# Side-chain changes in a minibinder against a DUF4242 domain-containing protein

The target was a bacterial DUF4242 domain-containing protein.

Target sequence: MPLYIIERNFAEQLELDDHAVVSISKINGDVGVNWLFSFLSADKRKTYCLYEAKDPESIREAARRANVPADKIVEVSQAFGASMVALQAAGVAKVAA

Starting minibinder sequence: QRIRGATEAVLPYDDDRLLLAFAHRWHGVWLMVNKLFRKGERRTINVRYDPRTDSVTIDLDRRRQLVVVYDARTGEFRLRVEPRRRHQ

In silico complex, binder last:
Amino acid sequence: MPLYIIERNFAEQLELDDHAVVSISKINGDVGVNWLFSFLSADKRKTYCLYEAKDPESIREAARRANVPADKIVEVSQAFGASMVALQAAGVAKVAA
Amino acid sequence: QRIRGATEAVLPYDDDRLLLAFAHRWHGVWLMVNKLFRKGERRTINVRYDPRTDSVTIDLDRRRQLVVVYDARTGEFRLRVEPRRRHQ
Repeated sequence: MPLYIIERNFAEQLELDDHAVVSISKINGDVGVNWLFSFLSADKRKTYCLYEAKDPESIREAARRANVPADKIVEVSQAFGASMVALQAAGVAKVAA
Repeated sequence: QRIRGATEAVLPYDDDRLLLAFAHRWHGVWLMVNKLFRKGERRTINVRYDPRTDSVTIDLDRRRQLVVVYDARTGEFRLRVEPRRRHQ
């Protein structure tokens, strides 16, 4: 399955409790997407999430069910030395594209 | 239980499985990983740091690992998914 980076911008600082983490994980399982990894910005208002999914529509469905943003979805390569998605997070030094 | 600021937390997922959540502050970001485990499995998220390359390696599954490299000169994080090394 392809890999995607999802940029999510939150209006308020992200505060994940145990229930939210489990609920998001169950939604991902139901939709058939795999949440592999996230960066969370220092101000806790932005994430870059690495997902494995068949298509971006499944990522958008998971986001809709979980009531989280999916502001940008970019497909990425798994090949060694292939394209790196440059990440920019609030409160961090600039991340080049 | 909350994972805010925690290095590691184990959360109930359903009757047969647990969710292991890991969070750690590194170069001004929070690295966040979670993984499902069946009860009775070894419950580890292998996170390795290489100071020579300033990189973190995280095992994703039996066959794959994520490598995150920080370049202090540019402030860039570079990510790649690659085959897992069995002797690390």

All structures and binding effects described here were computed, not measured.

## The binder's third strand and nearby positions

In round 1, the binder change V33L was predicted to disfavor binding relative to the starting design, which was the current lead. V33, in strand 3, had rested against target F37, whereas the leucine variant could not be placed reliably on the target. Both residues are hydrophobic, so the cause may have been leucine's extra bulk or the loss of valine's strand-favoring β-branch.

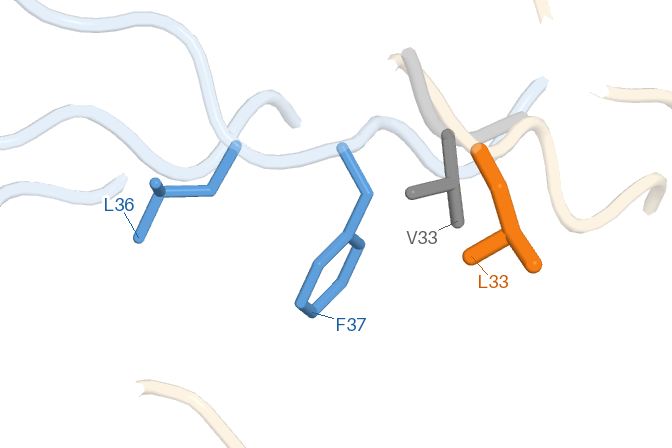
V33L near target L36 and F37, with the old side chain in gray, the new one in orange and target residues in blue. In every panel, a dashed line is a polar contact in that particular model; some don't hold up in repeat predictions, and the text doesn't count them.

In round 2, L31A appeared to leave predicted affinity far lower. Binder L31, also in strand 3, had packed against target F37 and F39, and no dependable complex emerged with alanine. A methyl group probably could not cover these aromatic rings as leucine had.

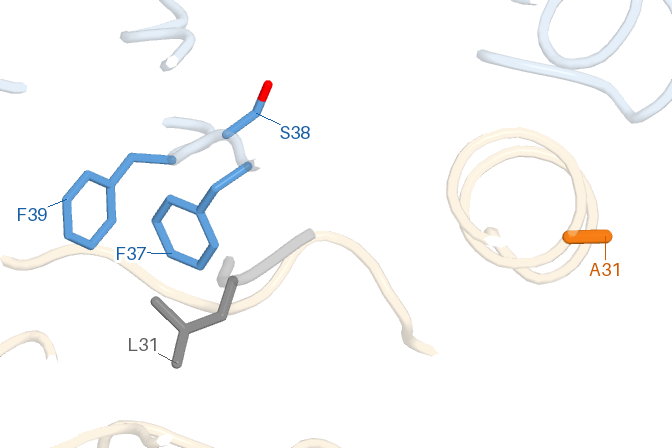
L31A laid onto the lead's pose, beside target F37, S38 and F39.

Round 3 tested G28N, which was predicted to weaken binding. Binder G28 lay in a loop that only grazed target A42 and V92, and the variant's binding mode was uncertain. Glycine may have mattered for its small size or for the backbone angles it permits.

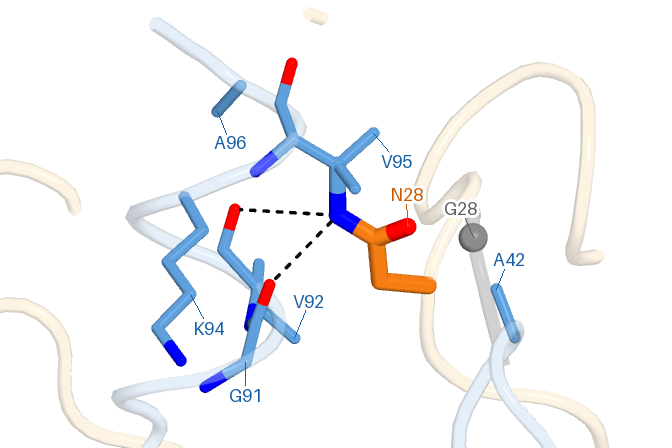
G28N with target A42, G91, V92 and K94 through A96.

For R25L in round 4, the computed verdict was much weaker binding. Binder R25, in strand 2, had made only marginal contact with target A42, and the leucine variant had no well-defined position on the target. So slight a contact did not explain so large a loss.

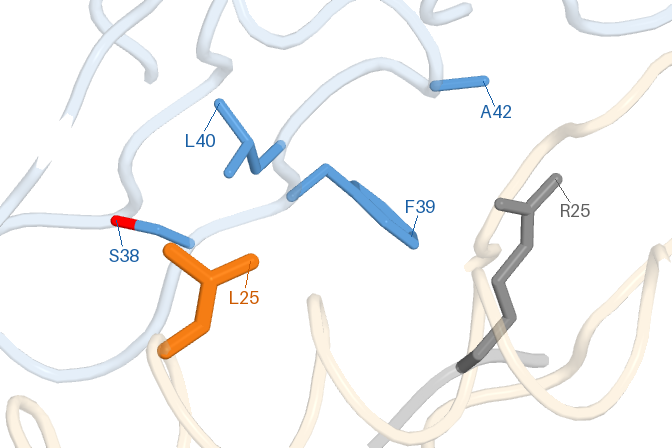
R25L superposed on the lead's pose, with target S38, F39, L40 and A42.

## Along the target strand from L36 to L40

After L60K in round 5, the modelled interface was plausibly far less stable. Binder L60, in strand 5, had lain against target L36, and no convincing arrangement was found with lysine. The change probably brought a charge into a nonpolar contact, where shedding its surrounding water would be costly.

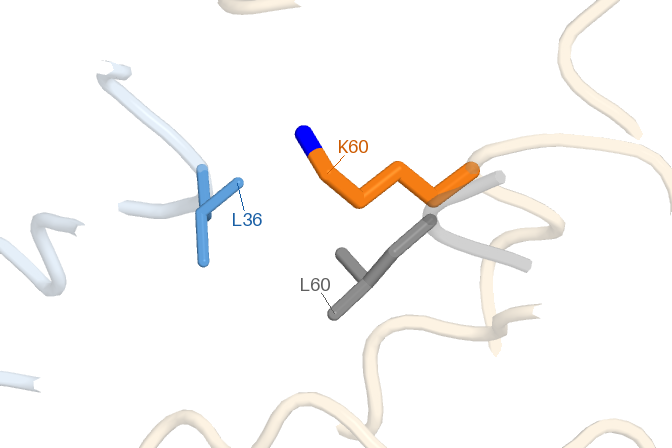
L60K overlaid on the lead's pose, next to target L36.

Applied to the current lead in round 6, L31S was predicted to disfavor binding strongly. The packing of binder L31 against target F37 and F39 gave way to an unresolved complex. Serine is small like alanine, and polar besides, which supported the inference that these rings needed a substantial hydrophobic partner.

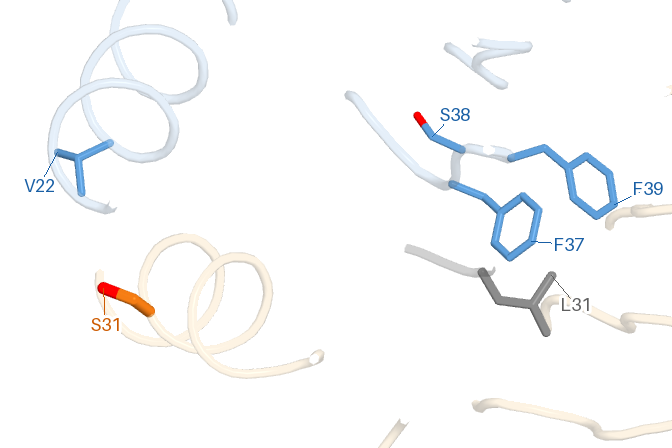
L31S laid onto the lead's pose, with target V22, F37, S38 and F39.

In round 7, W30S seemed to leave predicted affinity far higher, and the variant became the current lead. Binder W30, in strand 3, had both packed against target L40 and shared a backbone hydrogen bond with it; serine kept only the bond. Elsewhere, binder V81 gained a backbone hydrogen bond with target Q78, binder L79 exchanged target L87 for F80, and binder R78 lost contact with target M84. Main-chain pairing evidently did not need the indole, and removing its bulk may have let the chains settle together more comfortably.

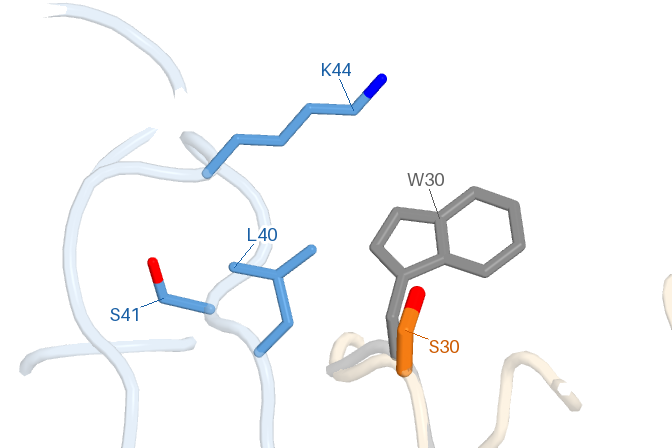
W30S beside target L40, S41 and K44.

## The target helix and the paired strands

Round 8 introduced Y13W, which was predicted to weaken binding greatly. Binder Y13, in strand 1, had packed against S25 and K26 of the target helix and made a backbone hydrogen bond to K26. Tryptophan preserved the packing but not the bond, and the binder shifted. Binder L11, L79 and V81 also lost their respective contacts with target V21, F80 and Q78. The larger ring may have fitted only by displacing the rest of the interface.

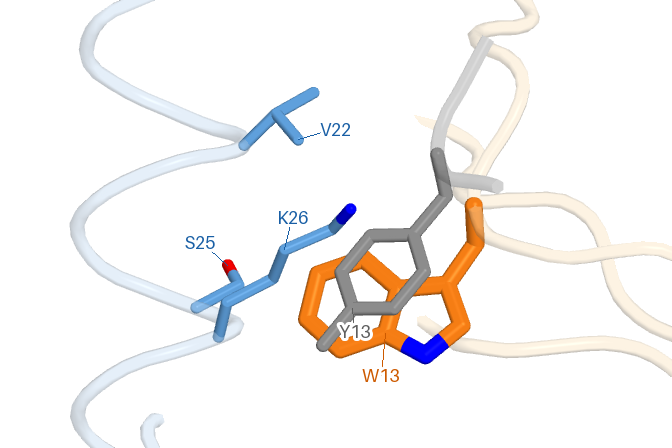
Y13W with target V22, S25 and K26.

The prediction for L31P in round 9 was binding far weaker than the current lead's. Leucine's contacts with target F37 and F39 were again replaced by an indeterminate complex. Proline lacks leucine's reach, and it probably also distorted strand 3, since it restricts the backbone and has no amide hydrogen for sheet pairing.

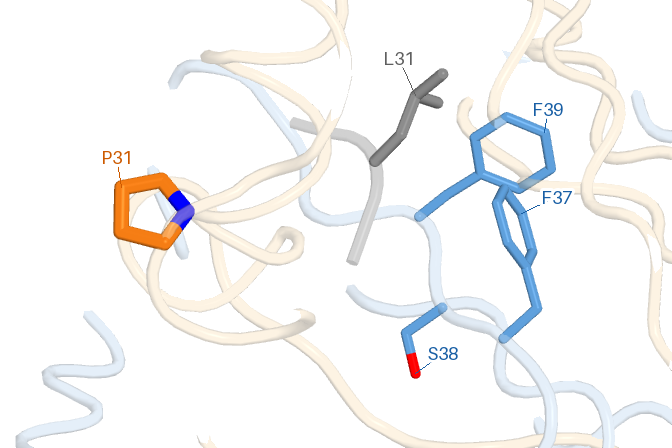
L31P superposed on the lead's pose, near target F37, S38 and F39.

With M32Q in round 10, the computed interface was plausibly less stable. Binder M32, in strand 3, had packed against target L16, S38 and L40. Glutamine retained the backbone hydrogen bond with target S38 but packed against L16 and W35. The binder moved, losing the contact of its L79 with target F80 and the bond of its V81 with target Q78. A polar amide likely suited these leucine-lined surroundings less well than methionine's thioether.

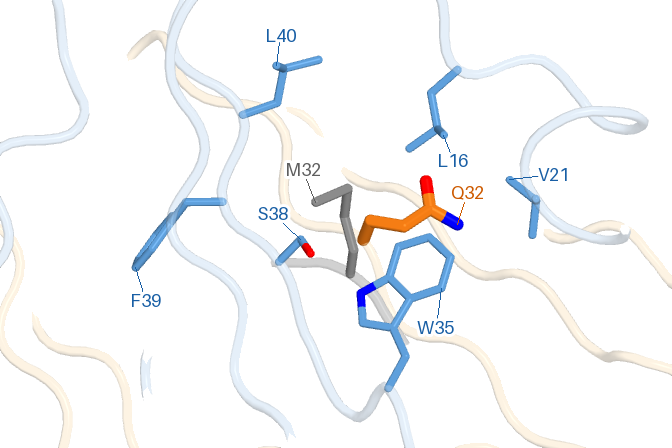
M32Q among target L16, V21, W35, S38, F39 and L40.

Made on the current lead in round 11, Y13D was expected to disfavor binding heavily. Tyrosine had engaged target S25 and K26, but the aspartate variant yielded no trustworthy complex, despite carrying a charge opposite to that lysine's. Together with Y13W, this suggested that the site depended on tyrosine's particular size and shape.

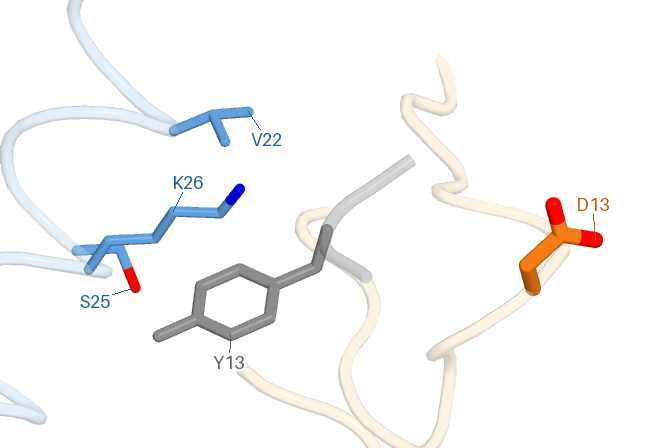
Y13D overlaid on the lead's pose, with target V22, S25 and K26.

## The margins of the interface

In round 12, P12A appeared to leave computed affinity much lower. Binder P12, in strand 1, had only brushed target V22, and the alanine variant's placement was unreliable. That contact explained little, although proline's rigidity may have helped to orient neighboring binder L11 and Y13 toward the target helix.

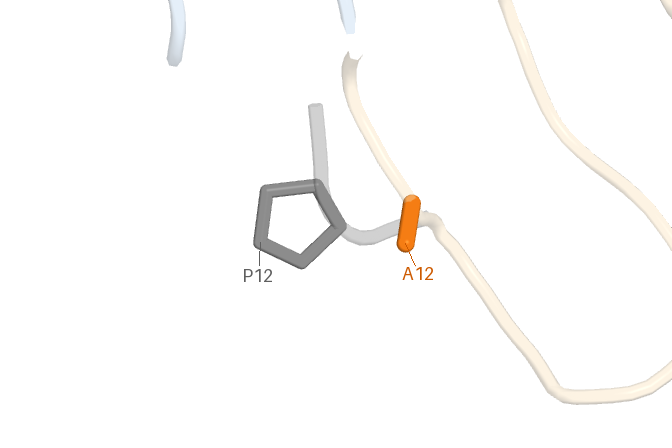
P12A, with no target residue close enough to be drawn.

In round 13, Y70V was predicted to weaken binding sharply. Binder Y70, in strand 6, had no persistent contact with the target, yet the valine variant lacked a credible bound arrangement. The interface contacts did not account for this; a role in supporting the binder's own fold was one possibility.

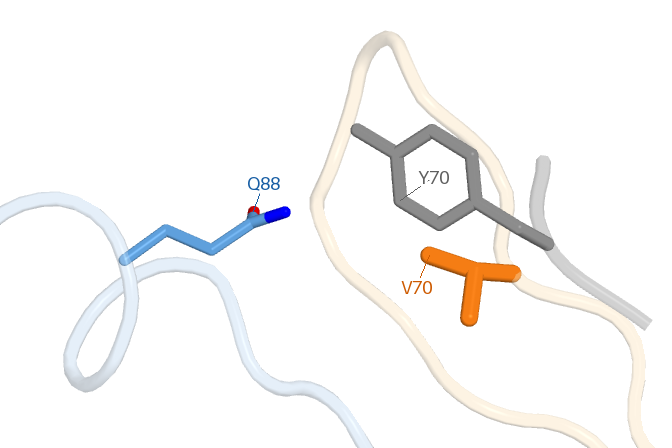
Y70V laid onto the lead's pose, near target Q88.

For A23R in round 14, the computed verdict was improved binding, and the change joined W30S in the current lead. Binder A23, in strand 2, had made no consistent target contact, whereas arginine formed a salt bridge with target D18. As the pose adjusted, binder M32 traded target L40 for W35, binder L11 lost target V21, and binder N34 lost target W35. The long cationic side chain probably helped by reaching a previously unpaired carboxylate.

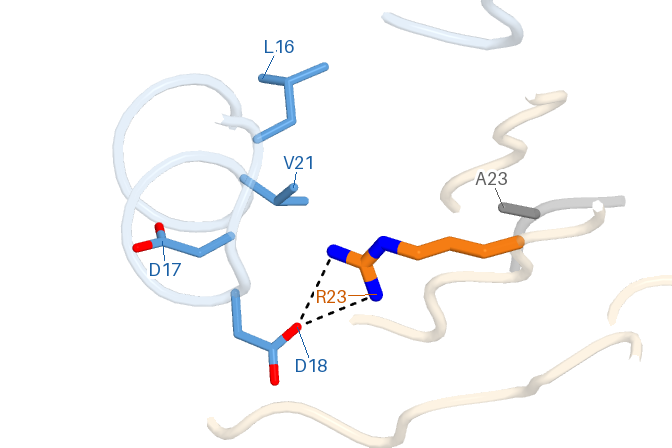
A23R with target L16, D17, D18 and V21.

Following G28L in round 15, the predicted interface was plausibly much less stable. In the current lead, binder G28 just skimmed target A42, and with leucine no clear binding mode remained. Although leucine might seem a natural partner for alanine, the loop apparently lacked the room or backbone freedom to accept it.

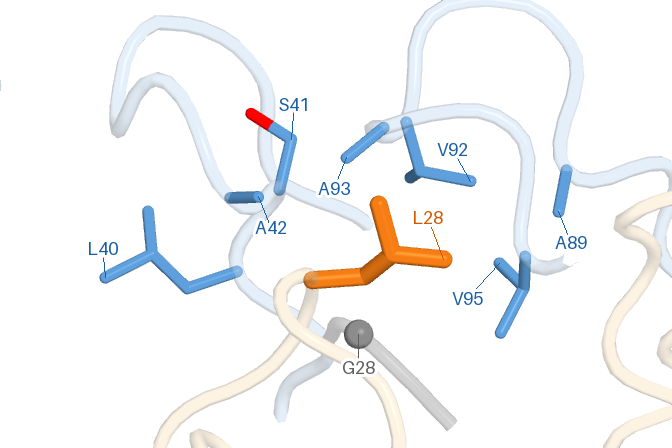
G28L superposed on the lead's pose, with target L40, S41, A42, A89, V92, A93 and V95.

Applied in round 16, G28M was predicted to disfavor binding strongly. The light contact between binder G28 and target A42 again gave way to an uncertain complex. Polar, branched and flexible side chains had all fared worse here, pointing to a need for glycine's compactness or conformational range.

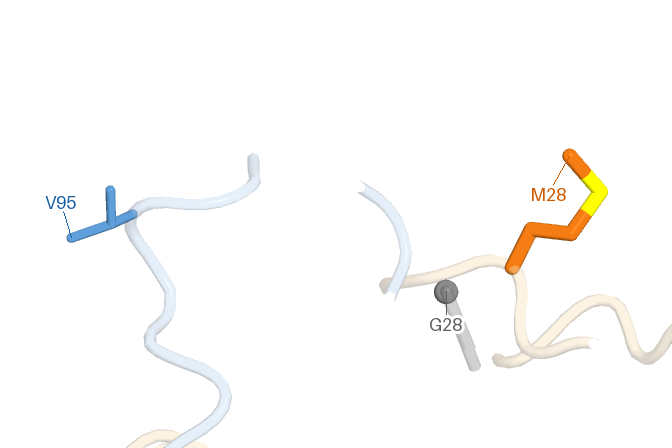
G28M near target V95.

In round 17, A21V seemed to leave predicted affinity higher, and it was carried into the current lead. Binder A21, in strand 2, had no lasting target contact, and the new valine only lightly touched the target's own V21. The gains lay mainly elsewhere: binder R23 formed a hydrogen bond to the backbone of target L16, binder N34 paired its backbone with that of target L36, and binder L60 packed against the same leucine. Valine favors β-structure and may have steadied the sheet that presented these residues.

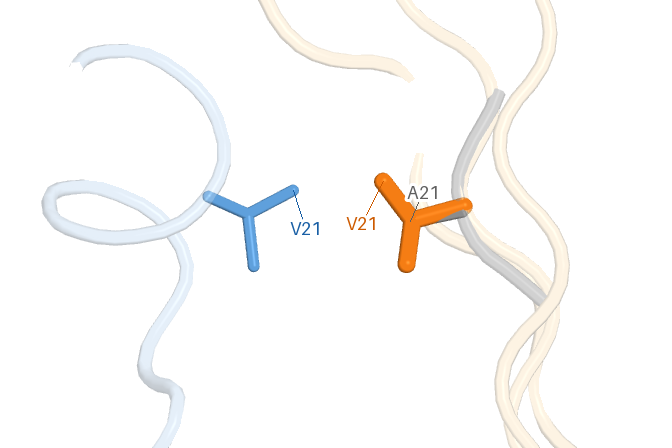
Binder change A21V beside target V21.

## Around target M84 and F39

Round 18 tested R78W, which was predicted to leave binding about unchanged and was not retained. At this position in binder strand 7, arginine and tryptophan both packed against target M84. Arginine's aliphatic stem and the indole ring presumably offered comparably useful surfaces, with little dependence on charge.

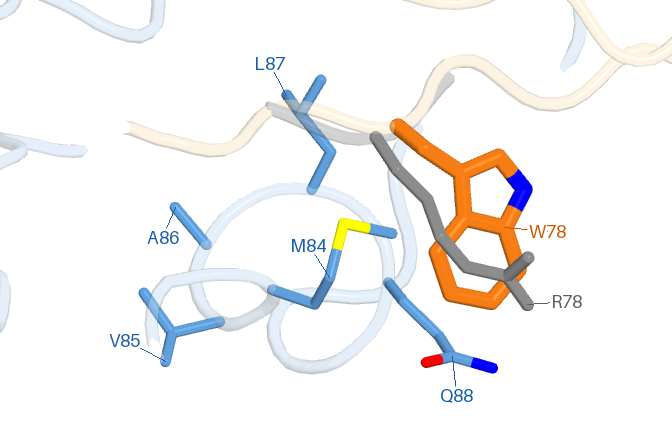
R78W alongside target M84 through Q88.

For V29L in round 19, the prediction was weaker binding, and the current lead stood. Binder V29, in strand 3, had packed against target F39 and A89; leucine met target F39, S41 and M84 in a shifted pose. Binder W26 and V68 gained contacts with target F39, and binder G75 gained a backbone hydrogen bond with target M84. However, binder F77 lost its backbone bond with target L87, while binder L60 and R78 lost their packing against target L50 and M84, respectively. The longer side chain may have forced a less favorable alignment despite the new contacts.

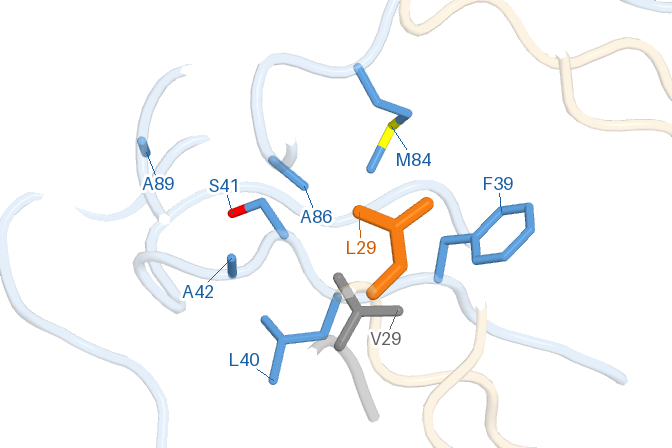
V29L with target F39 through A42, M84, A86 and A89.

## The interface as a whole

The best design overall combined W30S, A23R and A21V. It was predicted to bind far better than the starting design, and its interface was modelled with confidence.

Final minibinder sequence: QRIRGATEAVLPYDDDRLLLVFRHRWHGVSLMVNKLFRKGERRTINVRYDPRTDSVTIDLDRRRQLVVVYDARTGEFRLRVEPRRRHQ

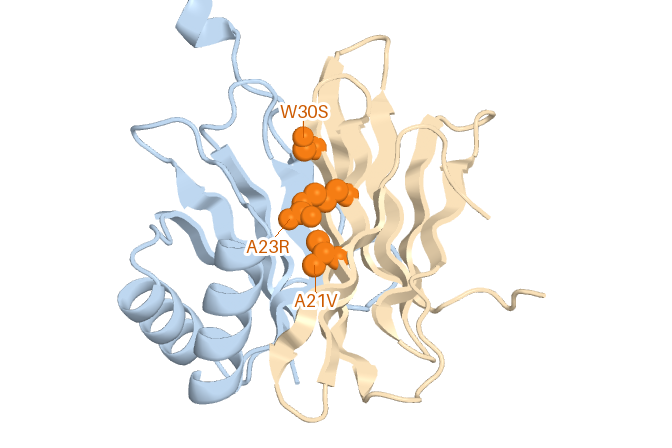
The whole final complex, with the target in pale blue, the binder in pale orange and the side chains changed by A21V, A23R and W30S as orange spheres.

The predictions favored a binder that paired with the target's strands and covered their hydrophobic side chains. Binder S30, M32 and N34 made backbone hydrogen bonds with target L40, S38 and L36, respectively, as binder F77 and L79 did with target L87 and V85. Around target L36, F37 and F39, the preferred binder residues were leucine at 31 and 60 and valine at 29 and 33, supported by I58, L66, V68, F77 and L79, which were not varied. Serine was favored over tryptophan at binder position 30 and methionine over glutamine at 32, while 78 accepted arginine or tryptophan.

On the side facing the target helix, the predictions favored tyrosine at binder position 13, valine at 21 and an arginine at 23 that reached target D18. They argued against small residues or proline at binder position 31, lysine at 60, lengthening either V29 or V33 to leucine, and tryptophan or aspartate at 13. They also favored keeping binder P12, R25, G28 and Y70, where every replacement tried lowered predicted binding even though the original residues made little or no contact with the target.